Target, the iron donor protein CyaY from Myxococcia: MEEKVYRQLVDQAFARIDAAFEDADPDLAESALSQGTLTVTFNNRLRLIISPQTPVRQIWVAFRDRAWHLDHQADTGSWVDDRGQGVELYRLVEQLAHEQAGLQIRV

Starting binder, a 122-residue nanobody: QVQLQESGGGLVQAGGSLRLSCAASGTFRIVFNTGWYRQAPGKERELVAGIPRDGSTIYADSVKGRFTISRDNAKNTVYLQMNSLKPEDTAVYYCAVMGIAADSGGTPDLYWGQGTQVTVSS

Folding the sequences together gives this model.
Amino acid sequence: MEEKVYRQLVDQAFARIDAAFEDADPDLAESALSQGTLTVTFNNRLRLIISPQTPVRQIWVAFRDRAWHLDHQADTGSWVDDRGQGVELYRLVEQLAHEQAGLQIRV
Amino acid sequence: QVQLQESGGGLVQAGGSLRLSCAASGTFRIVFNTGWYRQAPGKERELVAGIPRDGSTIYADSVKGRFTISRDNAKNTVYLQMNSLKPEDTAVYYCAVMGIAADSGGTPDLYWGQGTQVTVSS
Repeated sequence: MEEKVYRQLVDQAFARIDAAFEDADPDLAESALSQGTLTVTFNNRLRLIISPQTPVRQIWVAFRDRAWHLDHQADTGSWVDDRGQGVELYRLVEQLAHEQAGLQIRV
Repeated sequence: QVQLQESGGGLVQAGGSLRLSCAASGTFRIVFNTGWYRQAPGKERELVAGIPRDGSTIYADSVKGRFTISRDNAKNTVYLQMNSLKPEDTAVYYCAVMGIAADSGGTPDLYWGQGTQVTVSS
């Protein structure tokens, strides 16, 4: 994948996630972009860290003691864990928002 | 409280070498990635080299074969050996850790140093 195309796909993914929190109660969860990293902070103070990893053309995600390395799926527009565990970026964000903050959001 | 401190930057002629060091104070319970980023004037901050948790090394295409990332666990220090430097390598270089600090309450974050300037003259 060309770096320019990768950057465009990451920008789209991050904008999509950020938009999902735009109408959410900021007392429950809030997203912020800083230095290319997207962070979601839940009201229990736990943070979801979403970082581009350009040299490997992936998005890397960390929450608590777990981390995922996600590959873009051109046919679905999704980002899926490279270890075959079926973890997908947007579904993970929805799941964690619900589990950590009681939010019902659609990404 | 974790702090990262870079050193080893400076002015060097094209074709020269520099070695950057990043010392960490404080303790991480988990480290997911340790890396060097750079930011040139008017450009976005970009990952140049990293050591993910599995101990492999990753490099941006622009620096492969010229830069080497390494870690000295006894000194709690990560290095970037930069050889065959070019004017386009001119940037502020930042050490970064994605991890869980021991005092963070179990949540990950991305930790940054203050940056060190590297200037490569033609």

The site spans several strands of CyaY and their neighbouring loops and helices. Residues are numbered sequentially along each chain, not by an antibody scheme. All structures and binding outcomes here are computed, not measured.

In the binder's CDR1, Ile30 and Phe32 lie against the stretch from target Ala62 to Ala67. Binder Asn33 joins Pro52 and Ile58 of CDR2 around target Trp60. CDR3 covers the strand carrying target Leu46, Arg47 and Ile49, where binder Asp109 forms a salt bridge with the arginine. Each candidate is built on the template, the best design up to that point.

The first candidate combines p.Thr107Ser and p.Pro108Ala in CDR3. Binder Thr107 touches target Leu46 and hydrogen-bonds to the Arg47 backbone, while Pro108 rests against target Ile49, Ala62, Phe63 and Arg64. This variant is predicted to bind better and becomes the template. Ser107 keeps both interactions, Ala108 retains only target Ala62, and binder Asp109 now also lies against target Arg47. Smaller residues may let the loop settle around the salt bridge, though neither substitution can be credited alone.

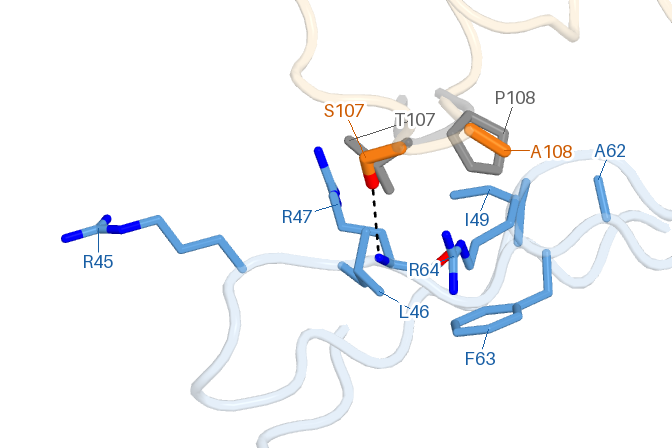
Substitutions p.Thr107Ser and p.Pro108Ala, with old side chains gray, new ones orange, and target residues including Leu46, Arg47 and Ala62 blue. Here and below, any dashes link polar atoms that lie close in one sampled model; some don't hold up in repeat predictions, and the text doesn't count them.

Next, p.Asn33His in CDR1 is paired with p.Gly106Ser in CDR3. Asn33 contacts target Trp60, and Gly106 grazes target Leu46 and Arg64. Predicted binding with the pair worsens, so the template stays. His33 still meets Trp60, but Ser106 grazes only Arg64, and binder Ser107 loses target Leu46. The new serine may shift the loop, or histidine may suit the tryptophan less well.

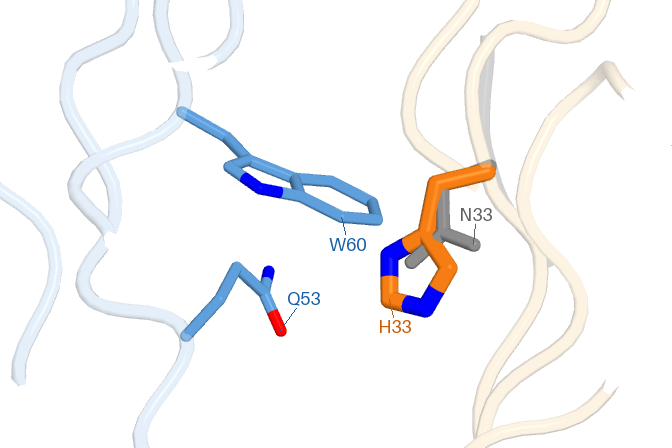
Substitution p.Asn33His beside target Gln53 and Trp60.

The substitution p.Leu110Ile alters a CDR3 residue that leans on target Thr37. Grafting it onto the template leaves the modelled grip about the same, and it is not kept. Ile110 reaches target Ile49 as well as Thr37, but the added contact brings no evident benefit.

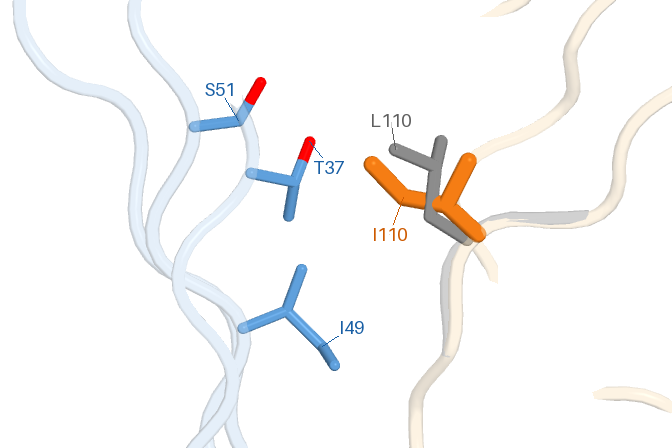
Substitution p.Leu110Ile with target Thr37, Ile49 and Ser51.

Another CDR3 candidate carries p.Ile100Tyr and p.Ser107Pro. Ile100 lies against target Arg64, while Ser107 meets target Leu46 and bonds to the Arg47 backbone. This form is predicted to perform far worse than the template and is dropped. Its placement on the target is too uncertain to read contacts from. Proline removes the hydrogen-bond donors and constrains the backbone, and tyrosine adds bulk, so either could disturb the loop.

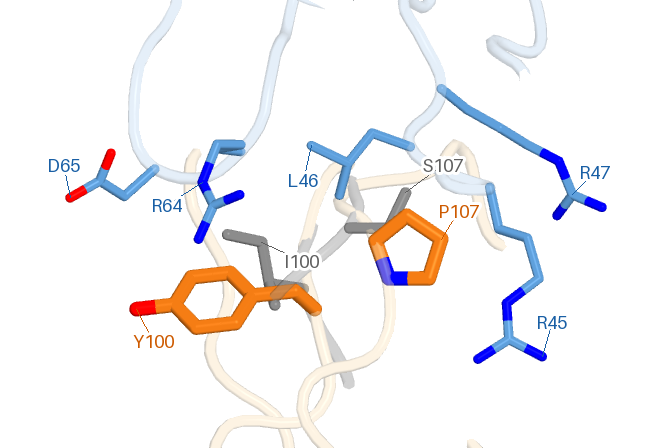
Substitutions p.Ile100Tyr and p.Ser107Pro near target Leu46, Arg47, Arg64 and Asp65.

The pair p.Phe32Leu and p.Gly105Gln spans CDR1 and CDR3. Phe32 covers target Ala62, Asp65, Arg66 and Ala67, whereas Gly105 only brushes target Leu46. Should these be adopted, the target is expected to be held far more weakly, so neither is kept. Leu32 merely skims Ala62, Arg66 and Ala67, and Gln105 finds no lasting partner. Binder Ile30, Ile100 and Ser107 also lose their packing against target Asp65, Arg64 and Leu46, respectively. Leucine plausibly cannot replace the broad, flat ring, although the glutamine may contribute.

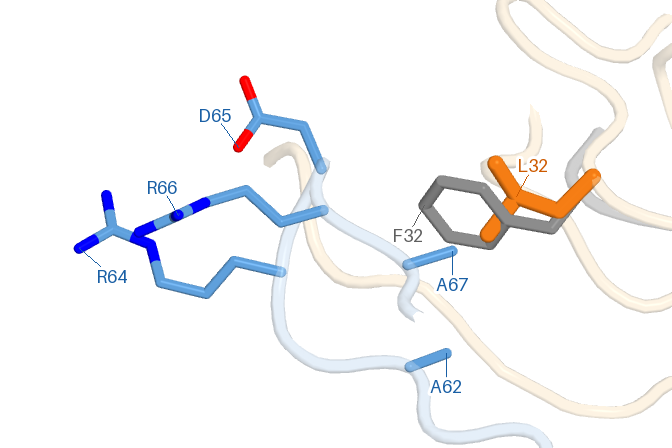
Substitution p.Phe32Leu against target Ala62, Asp65, Arg66 and Ala67.

In CDR2, p.Ile58Val shortens a side chain that touches target Val56 and Trp60. This variant is predicted to bind worse, and isoleucine stays. Val58 keeps Val56 but no longer reaches Trp60, which suggests that the extra carbon helps fill this hydrophobic patch.

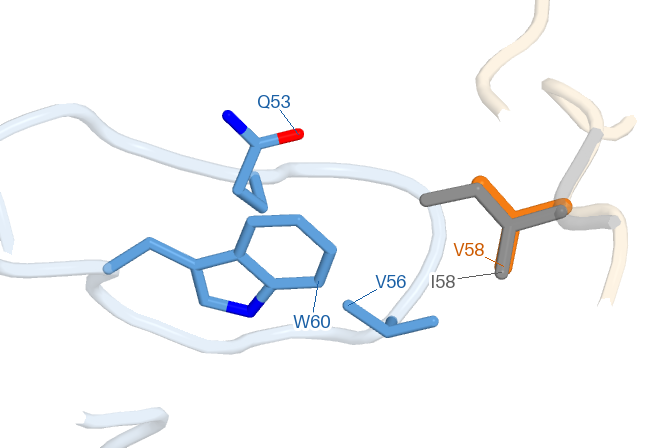
Substitution p.Ile58Val with target Gln53, Val56 and Trp60.

On its own, p.Phe32Ala removes the CDR1 ring that rests on target Ala62 and Asp65 through Ala67. Computed binding worsens sharply, and the template is unchanged. No reliable bound arrangement emerges. A methyl group covers little of that surface, so the phenylalanine probably acts as an anchor.

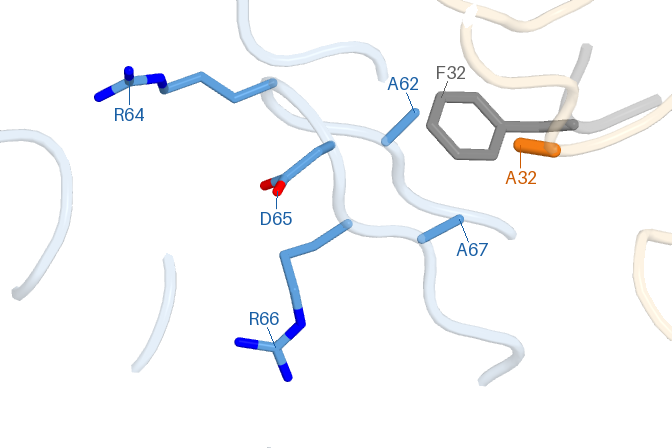
Substitution p.Phe32Ala facing target Ala62 and Arg64 through Ala67.

With p.Asn33Leu, the polar CDR1 residue against target Trp60 becomes a nonpolar one of similar size. Grafting it onto the template improves the predicted grip, and it is carried forward. Leu33 contacts the same tryptophan, while binder Ile58 loses its contact there. An aliphatic side chain likely suits the indole surface better than an amide, which is costly to take out of water.

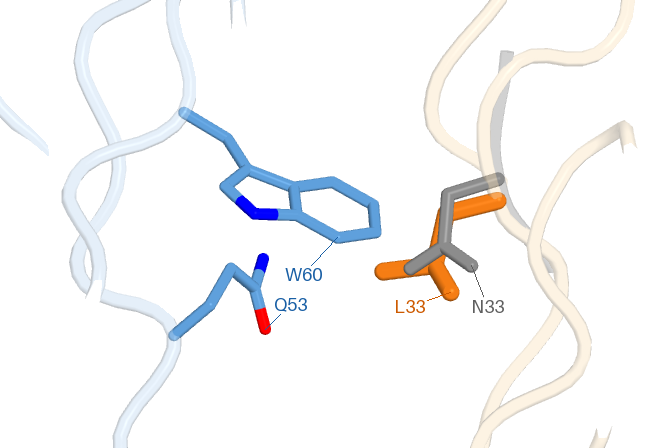
Substitution p.Asn33Leu next to target Gln53 and Trp60.

A further candidate joins p.Leu33Phe with p.Ser107Val. Leu33 sits on target Trp60, and Ser107 engages target Leu46 and the Arg47 backbone. In the prediction, this form performs worse than the template and is set aside. Phe33 touches target Gln53 as well as Trp60, and Val107 presses against Leu46 and Arg47 without the hydrogen bond. Binder Ile58 loses target Val56, binder Ala108 loses target Ala62, and the salt bridge from binder Asp61 to target Arg57 breaks. Such scattered losses suggest that added bulk shifts the whole binder.

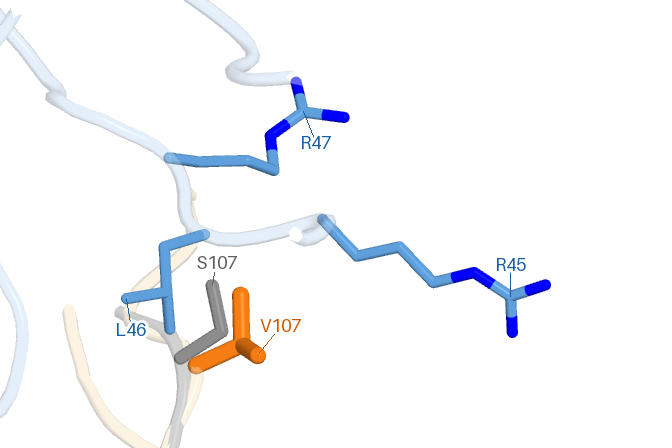
Substitution p.Ser107Val alongside target Arg45, Leu46 and Arg47.

The CDR2 substitution p.Thr57Leu changes a residue with no consistent partner on the target. Should it be adopted, the target is expected to be held about equally tightly, and the template stays as it is. Leu57 finds no partner either, which probably explains the indifference.

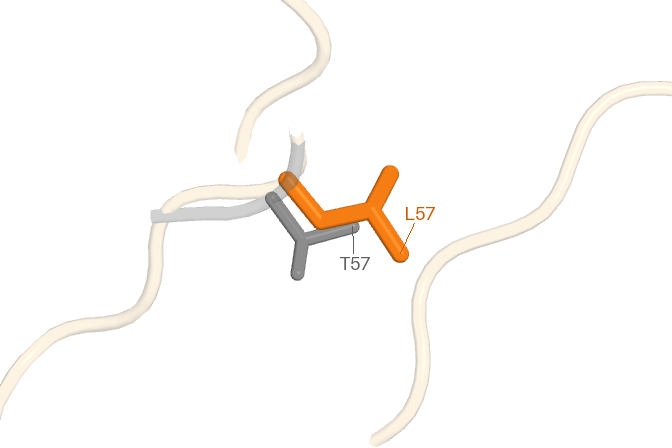
Substitution p.Thr57Leu, with no target residue near enough to draw.

Next come p.Tyr59Phe in CDR2 and p.Ala108Leu in CDR3. Tyr59 grazes target Pro55, and Ala108 contacts target Ala62. The variant is predicted to bind far worse and is discarded. Phe59 still grazes Pro55, Leu108 reaches target Ile49, Ala62 and Phe63, and binder Met98 gains target Ile49. However, binder Ser107 loses both its packing and its hydrogen bond, and binder Ile58 loses target Val56. The leucine may wedge CDR3 away from the strand, though an effect of the missing tyrosine hydroxyl cannot be excluded.

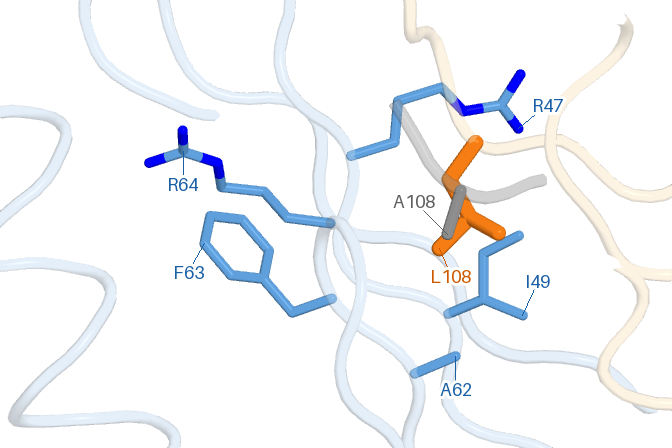
Substitution p.Ala108Leu among target Arg47, Ile49, Ala62 and Phe63.

The substitutions p.Gly106Tyr and p.Ser107Leu enlarge adjacent CDR3 residues. Gly106 brushes target Arg64, and Ser107 holds target Leu46 and the Arg47 backbone. Modelled binding with the pair worsens greatly, so neither is retained. Tyr106 only skims Leu46 and Arg64, while Leu107 contacts Leu46 and Arg47 but lacks the hydrogen bond. The loop may need glycine's flexibility or have little room for so much bulk.

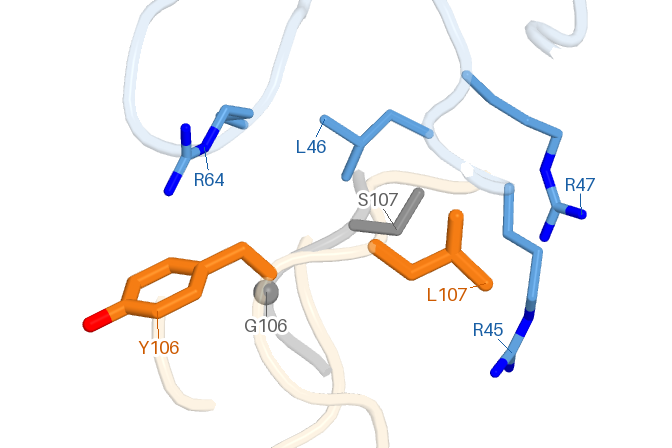
Substitutions p.Gly106Tyr and p.Ser107Leu by target Leu46, Arg47 and Arg64.

Taken alone, p.Ser107Val replaces the serine that touches target Leu46 and bonds to the Arg47 backbone. Grafting it onto the template leaves the predicted grip essentially unchanged, and serine stays. Val107 lies against both target residues, and binder Ala108 gains target Phe63, perhaps offsetting the lost hydrogen bond. This points to Phe33, alone or in combination, as the liability in the earlier pairing with p.Leu33Phe.

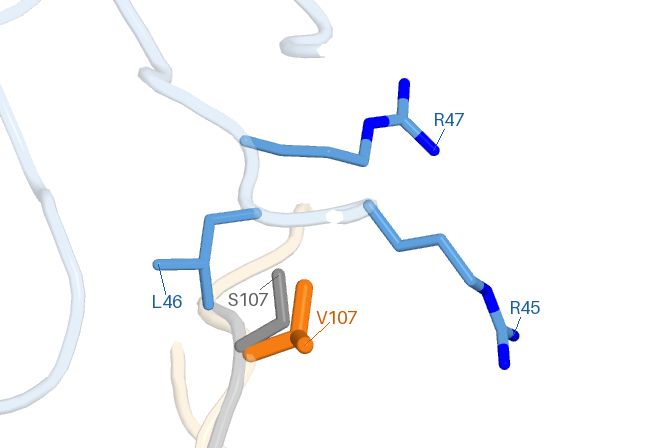
Substitution p.Ser107Val with target Arg45, Leu46 and Arg47.

At the same position, p.Ser107Ala removes the hydroxyl from the residue that meets target Leu46 and Arg47. Against the target, this form is computed to perform worse than the template and is not kept. Ala107 has no hydrogen bond and hardly reaches Leu46, and binder Ile58 loses target Val56. Unlike valine, alanine apparently offers no packing in exchange for the bond.

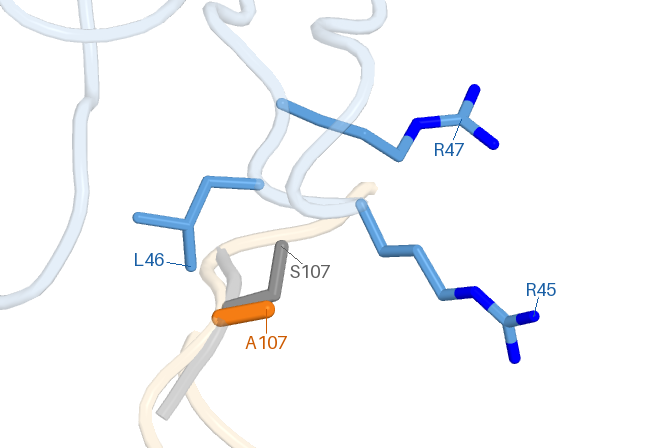
Substitution p.Ser107Ala near target Arg45, Leu46 and Arg47.

One candidate alters CDR1 and CDR2 together through p.Phe32Ile, p.Leu33Ile, p.Ile58Leu and p.Tyr59Glu. Phe32 covers target Ala62 and Asp65 through Ala67, Leu33 meets target Trp60, Ile58 meets target Val56, and Tyr59 brushes target Pro55. Should the set be adopted, the target is expected to be held far more weakly, so the template stands. The binder cannot be placed with confidence, leaving no contacts to explain the result. Loss of the Phe32 ring is a likely contributor, given the alanine variant, but the other substitutions may matter too.

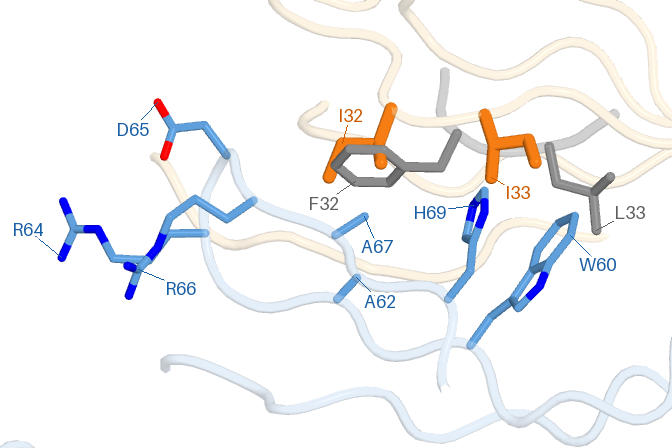
Substitutions p.Phe32Ile and p.Leu33Ile with target residues including Trp60, Ala62, Asp65 and Ala67.

Another set combines p.Pro52Lys, p.Asp54Glu and p.Thr57Leu in CDR2 with p.Ile100Val in CDR3. Pro52 touches target Trp60, Ile100 touches target Arg64 and Asp65, and binder Asp54 and Thr57 have no stable partners. This variant is predicted to bind better and becomes the template. Lys52 keeps Trp60, Glu54 and Leu57 remain unengaged, and Val100 only grazes Arg64. Binder Ile58 gains target Pro55 and Trp60, and binder Ala108 gains target Phe63, although binder Asp61 loses its salt bridge to target Arg57. Lysine's long, positively tipped chain can suit an indole ring, and removing proline may let CDR2 settle closer. No single substitution can take the credit, and p.Thr57Leu alone makes little difference.

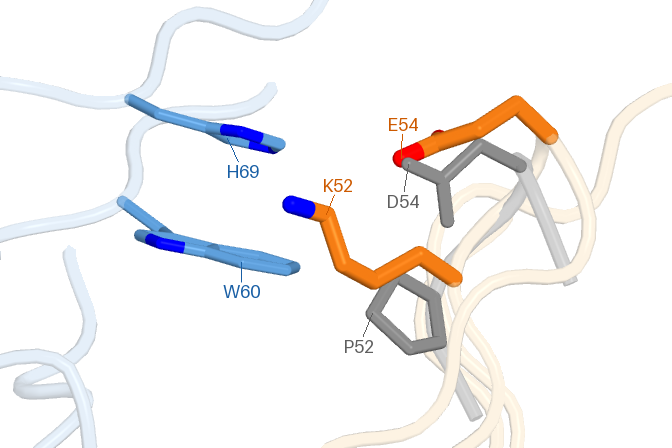
Substitutions p.Pro52Lys and p.Asp54Glu near target Trp60 and His69.

That candidate is the best overall and is predicted to bind far better than the starting nanobody. It carries p.Asn33Leu, p.Pro52Lys, p.Asp54Glu, p.Thr57Leu, p.Ile100Val, p.Thr107Ser and p.Pro108Ala.

Final sequence: QVQLQESGGGLVQAGGSLRLSCAASGTFRIVFLTGWYRQAPGKERELVAGIKREGSLIYADSVKGRFTISRDNAKNTVYLQMNSLKPEDTAVYYCAVMGVAADSGGSADLYWGQGTQVTVSS

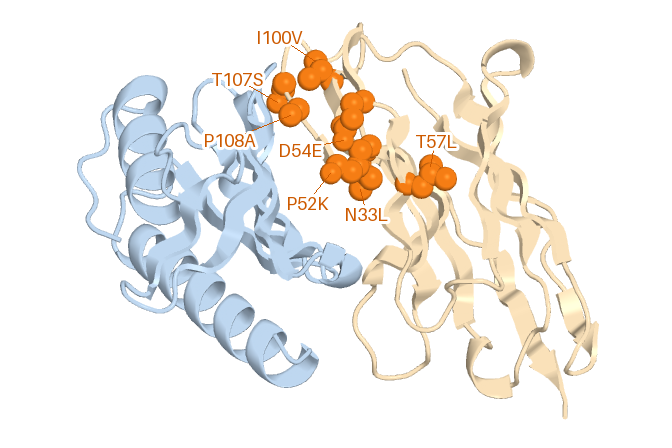
The final complex, with the target pale blue, the binder pale orange, and side chains that differ from the start as orange spheres.

For this face of CyaY, the predictions favor phenylalanine at binder position 32, over target Ala62 and Asp65 through Ala67, with binder Ile30 alongside. Around target Trp60 they favor nonpolar packing from leucine at 33 and isoleucine at 58, with lysine accommodated at 52. In CDR3 they favor a compact loop: glycine at 106, alanine at 108, and at 107 either serine to bond with the target Arg47 backbone or valine to pack there instead. Binder Asp109 keeps its salt bridge to that arginine, and framework Tyr37, Arg45 and Leu47 meet target Gln53, Gln35 and Pro55, respectively, though these positions are untested.

The predictions disfavor losing the ring at binder position 32, shortening 58 and trimming 107 to alanine. On the less direct evidence of combined substitutions, they also disfavor aromatic rings at 33, proline at 107 and bulky side chains from 106 to 108, where a new local contact can come at the cost of others across the interface.